# Designing a minibinder against CmtR

The target is the bacterial HTH-type transcriptional regulator CmtR: MAERTREQVDNRARHPRIAAPHVRSSDSTSDVPSEILARFLHALADPTRLRILEHLSRDGELHVSALVERLGQPQGRVSAHLSCLRTCGFVRVRQDGKFRYYALADHRIPALLALARELARPNAAAIASCIIATRHDPPEET

The starting binder is: NLKKEQKKLEEMIKNENKKLDEVGYENKKEKGGKSKELSKKQKEIHEKLDILEKELAIVMYLIDQ

Structure prediction before any mutation:
């Protein structure tokens, strides 16, 4: 038994210790752990995925081929991006025969993206040149 | 080799989508019990596509690292 994992859920400052080991109690003084939130937000850290969400926000439910046409990318890549967005809860899929239709999973997603754009706008030039903000390319071949 | 894996997965997805199109065409012409069999095959193709698309997403993420 690893004692250190039990101690990490102890929020002693303002919350009594949770008696049961189930970590998702309805008492949500800490809703989503930072690691989970970071993975959720990472789904947005790709220009193609942002464009997908924008198209779905603008046009509503779309078939995969309509997204392929709008994005100008191979269907396999678009479908892989959609799989990532679906897993993280940004889109939902409806299957109708051979067709799969995608839509935003939640009506609040356009507002989230709009706020992110507003916050980024004053620093757009600095963000464009920021190595930390840029998706990592291996600078060496290792 | 991640790039080779990416291309292989993209080709596999393309091939499954071709099978899906062919099943859809046959299902529209079909009647009776064969229509149920074709609908089951269609579902199986979608399930395989889900797996391949998740694998491709992982490979694309690793390439981006």

All structures and binding effects described here are computed predictions, not measurements.

1. What does the binder mutation E10F, in helix 1, do? Computed binding goes down sharply. Binder E10 forms a salt bridge with target R77, and with phenylalanine there the binder has no reliable placement on the target. Losing the charge pair is a likely cause, though the bulky ring may also fit poorly. The starting sequence remains the working design.

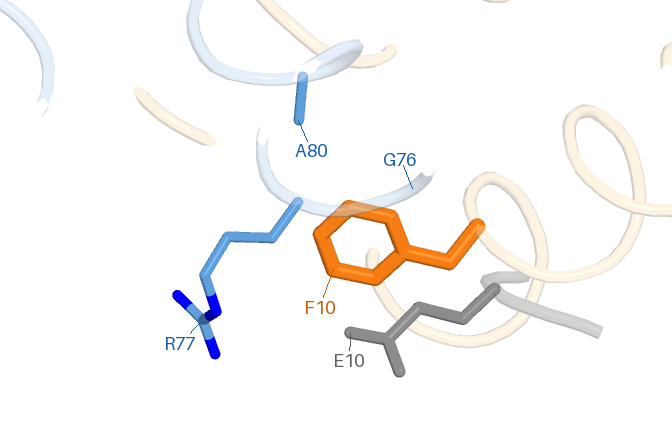
E10F beside target G76, R77 and A80, with the old side chain in gray, the new one in orange and target residues in blue. Each close-up shows one of several predicted models, with close polar atoms joined by dashes; the discussion ignores those that don't recur across predictions.

2. How does H46F, in helix 2, compare? It ranks better and enters the working design. The histidine lies against target Q95, K98 and R100 and hydrogen-bonds to the backbone of target G97. Phenylalanine gives up that bond but keeps the packing, which suggests that a nonpolar ring better suits the carbon-rich stems of these long polar side chains.

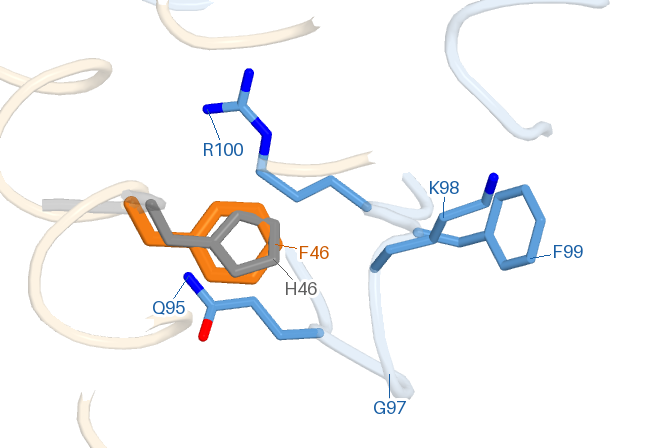
H46F with target Q95, G97, K98, F99 and R100.

3. Does adding a methyl group to helix 1 with G24A matter? It is expected to help, and is kept. Glycine makes no lasting contact with the target, whereas alanine rests against target K98. Alanine also favors a helix more than glycine does, so both packing and helix stability may contribute.

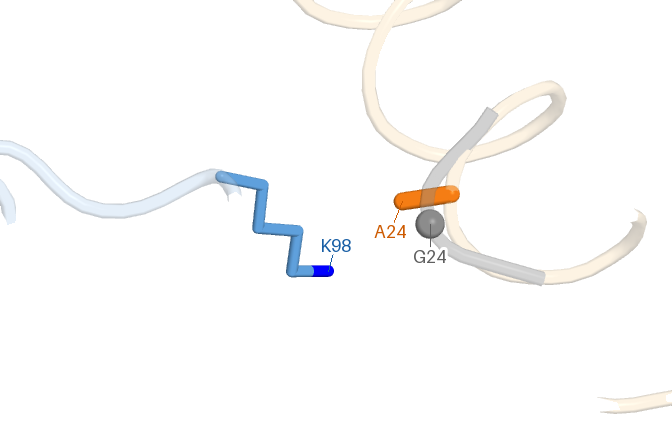
G24A beside target K98.

4. What follows from K3Y, near the start of helix 1? Computed binding is about level, so the working design keeps K3. Neither lysine nor tyrosine stays in contact with the target, which probably explains the indifference.

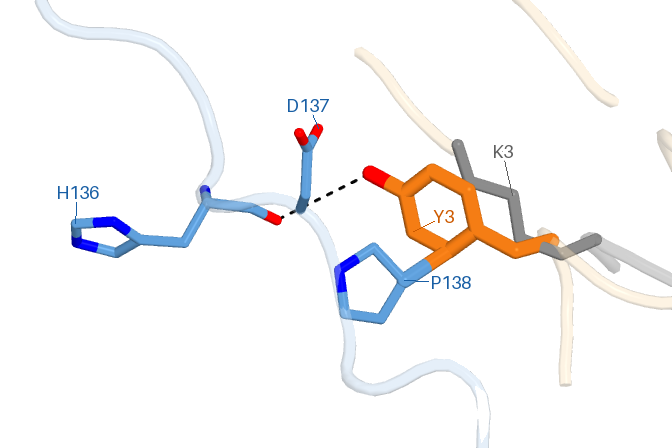
K3Y with target H136, D137 and P138.

5. What about Q6K, one turn further along? The modelled interaction gets much weaker, and the mutation is dropped. Binder Q6 only grazes target R77, yet the lysine variant yields no dependable bound structure. A positive charge here may repel R77 or compete with it for binder E10.

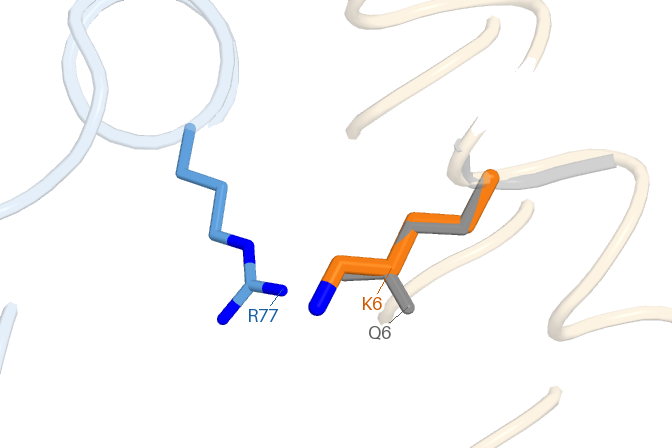
Q6K beside target R77.

6. How do Q42Y and F46L fare together in helix 2? The pair ranks far worse, and neither is kept. In the working design, Q42 brushes target G97 and K98 while F46 lies against target Q95, K98 and R100. The variant cannot be placed with confidence. Tyrosine may crowd the target's loop, or leucine may be a poor substitute for the ring, but this step cannot separate the two.

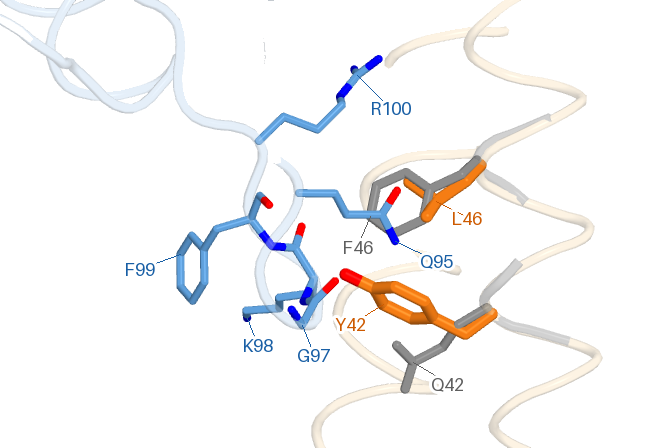
Q42Y and F46L with target Q95, G97, K98, F99 and R100.

7. Suppose D21L in helix 1 accompanies F46H, which restores the histidine: what then? Computed binding falls steeply, and the working design stands. Binder D21 forms a salt bridge with target K98, while leucine finds no steady partner. The histidine only skims target G97, K98 and R100. Step 2 suggests that the reversal costs something, and the lost charge pair plausibly adds to it.

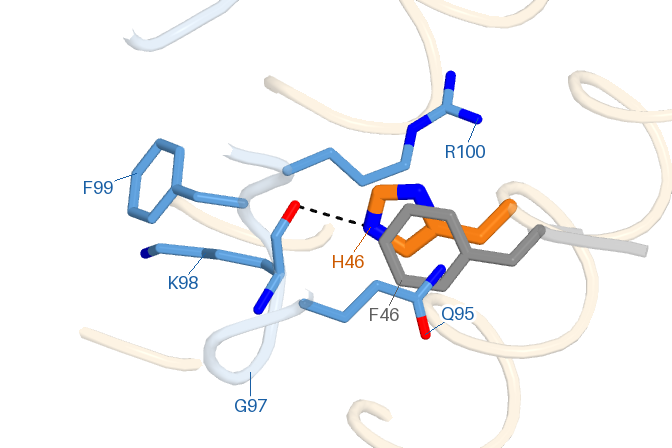
F46H with target Q95, G97, K98, F99 and R100.

8. What is the effect of L20F in helix 1 with L56K in helix 2? Together they are expected to hurt badly, and both are discarded. Binder L20 leans on target K98, and binder L56 covers target G76 and A80, but the variant has no convincing docked position. A charge against that small nonpolar patch is a reasonable suspect, although the larger ring at binder position 20 could also interfere.

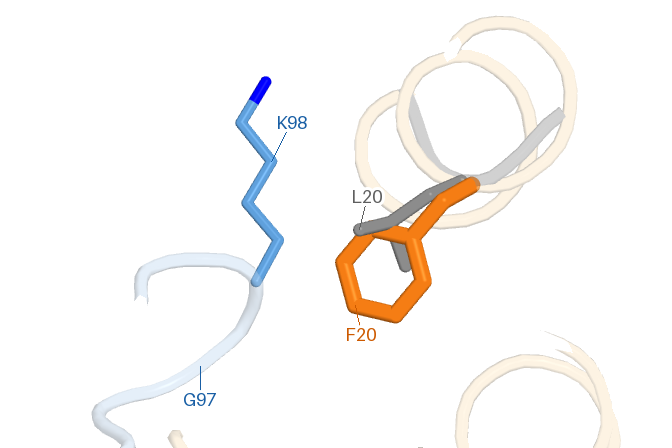
L20F beside target G97 and K98.

9. Does I13M, in helix 1, shift the ranking? It ranks about the same, so I13 stays. Both side chains sit against target G76, which seems to accept either nonpolar partner. A salt bridge also appears between binder D50 and target R100, without a clear overall gain.

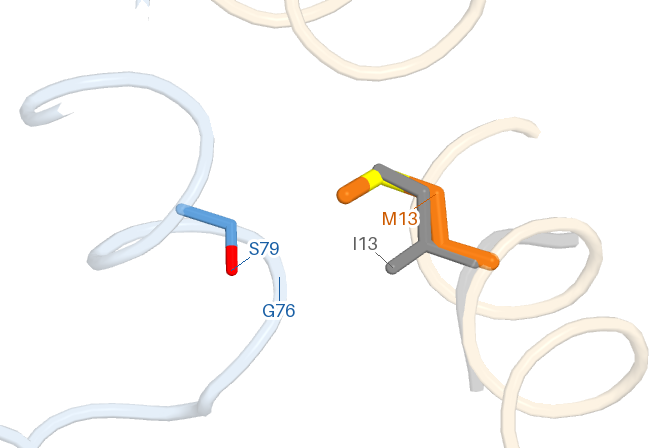
I13M with target G76 and S79.

10. What happens with A57N, in helix 2? The modelled interaction gets weaker, and alanine is retained. Binder A57 fits against target A80, while asparagine touches both A80 and target C84. The added contact does not explain the decline. One possibility is that the polar amide sheds water without gaining hydrogen bonds in return.

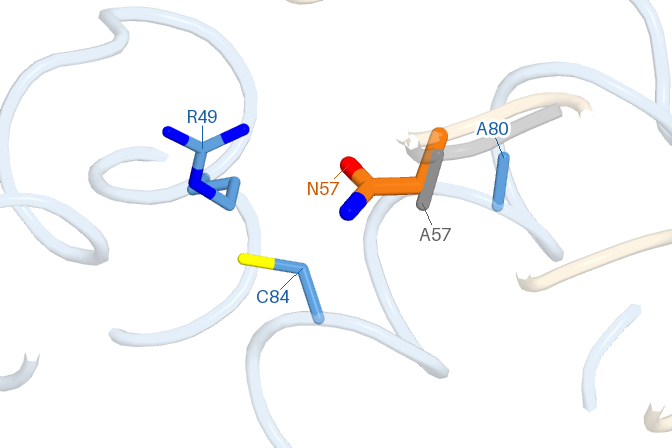
A57N with target R49, A80 and C84.

11. How does E53D, which shortens an acidic side chain in helix 2, turn out? It ranks far worse and is left behind. Both acids touch target S79 and form a salt bridge with target R100, so the contacts alone do not account for the drop. Aspartate, shorter by one methylene group, may reach those partners only with strained geometry.

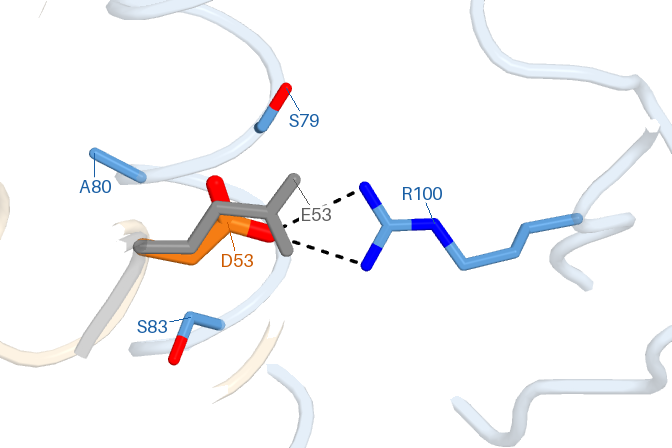
E53D with target S79, A80, S83 and R100.

12. What comes of placing a methionine in each helix, with L20M and Q42M? Computed binding goes up, and both join the working design. Binder M20 lies against target K98, as leucine does. Binder M42 settles onto target G97 and K98, which glutamine hardly reaches. That fuller packing is a plausible source of the gain, but neither mutation is tested alone.

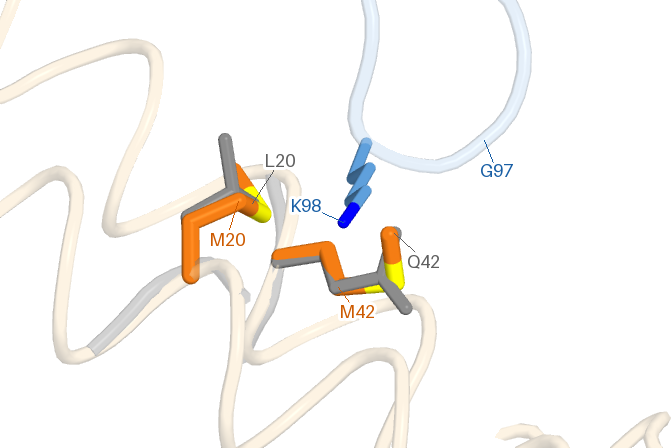
L20M and Q42M beside target G97 and K98.

13. Where does the helix 2 pair I51G and E53R rank? Far below the working design, which is unchanged. Binder I51 has no persistent target contact, whereas binder E53 packs against and hydrogen-bonds to target S79 and pairs with target R100. No trustworthy complex emerges for the variant. Arginine probably repels R100, and glycine may loosen the helix as well.

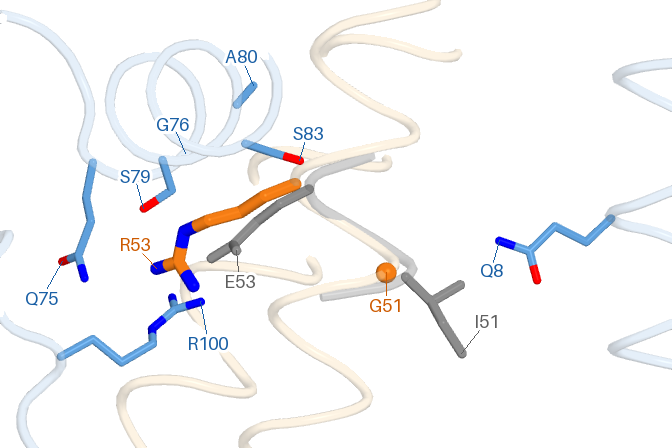
I51G and E53R with target residues including S79, A80, S83 and R100.

14. What if serine enters both helices, through D21S and E53S? The modelled interaction becomes much weaker, so both acids stay. They form salt bridges with target K98 and R100, respectively, and without them the binder's placement is uncertain. Short, neutral serine presumably cannot stand in for those charges, though each mutation's share is unknown.

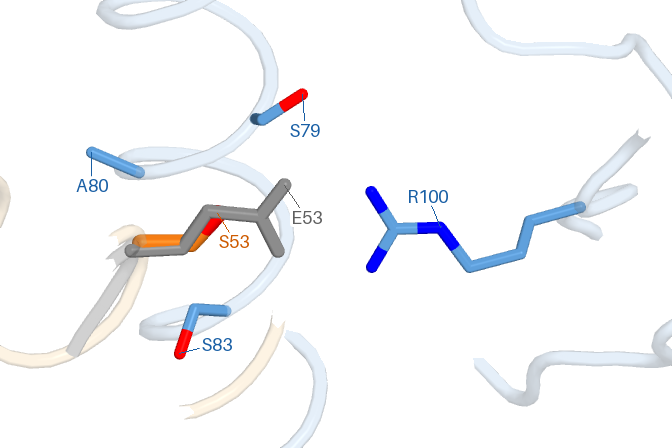
E53S with target S79, A80, S83 and R100.

15. How does the binder respond to F46A alone? Computed binding drops a long way, and F46 is kept. The ring spans target Q95, K98 and R100, while alanine makes only glancing contact with Q95. Because this is a single mutation, it points to the ring's packing as a major support of the predicted interface.

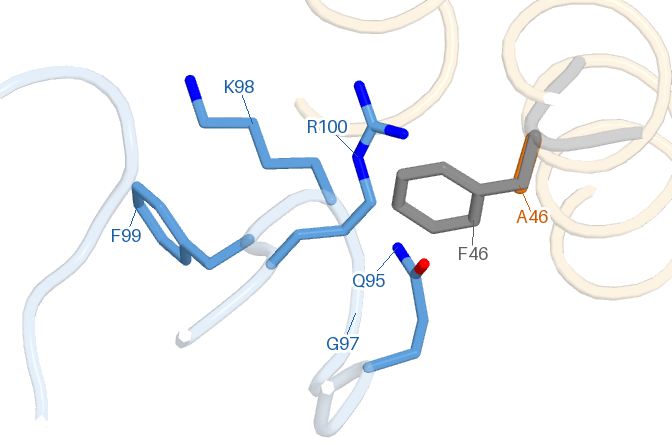
F46A with target Q95, G97, K98, F99 and R100.

16. What do L56F and D64E do, toward the end of helix 2? They are expected to hurt considerably, and neither is adopted. Binder F56 keeps leucine's contacts with target G76 and A80 and also reaches target R77, while the salt bridge from binder E10 to R77 disappears. Binder position 64 remains an acid close to the like-charged target D46. The ring may disturb R77, echoing the lost pairing in step 1, but D64E could share the blame.

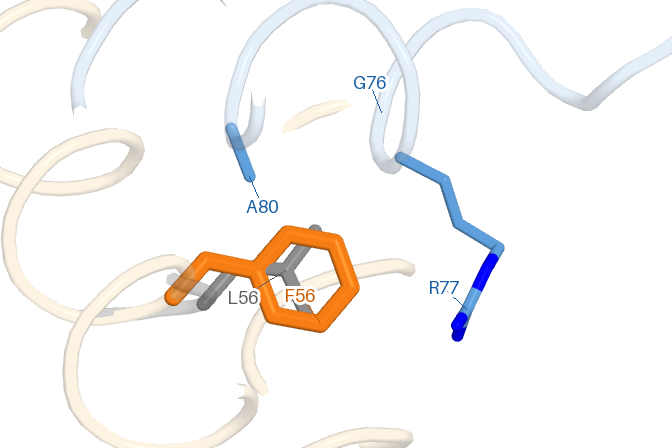
L56F with target G76, R77 and A80.

The best design overall is the working design from step 12. It carries L20M, G24A, Q42M and H46F, ranks far better than the start and has a confidently predicted interface.

Its sequence is: NLKKEQKKLEEMIKNENKKMDEVAYENKKEKGGKSKELSKKMKEIFEKLDILEKELAIVMYLIDQ

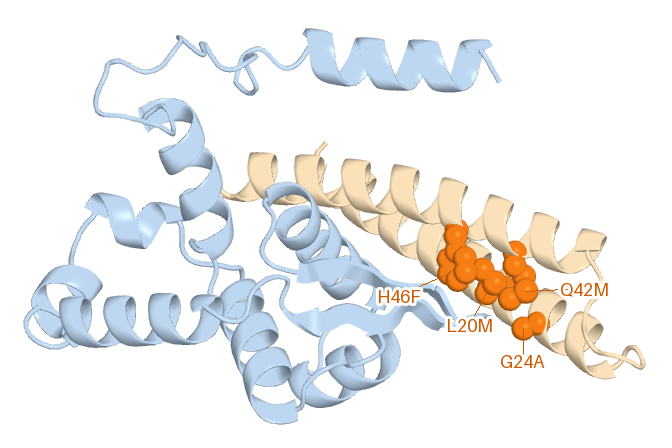
The final complex, with the target in pale blue, the binder in pale orange and the side chains changed by L20M, G24A, Q42M and H46F as orange spheres.

The predictions favor nonpolar packing around the target's strand and loop residues from Q95 to R100, where all the retained mutations make contact. On the binder, this means a phenylalanine ring at 46, alanine at 24 and methionines at 20 and 42, the last two supported only as a pair.

They also favor binder acids facing the target's basic residues: E10 opposite R77, D21 opposite K98 and E53 opposite R100. Length appears to matter as well as charge at 53, while the evidence for D21 comes only from paired mutations. Over target G76 and A80, modest nonpolar side chains suit the binder: isoleucine or methionine at 13, leucine at 56 and alanine at 57.

The binder changes to avoid, by these predictions, are removing or reversing those acidic charges, shortening E53, putting lysine at 6 near target R77, trimming away the ring at 46 and placing a polar amide at 57. Lysine and phenylalanine at 56 are also suspect, although each appears only alongside another mutation.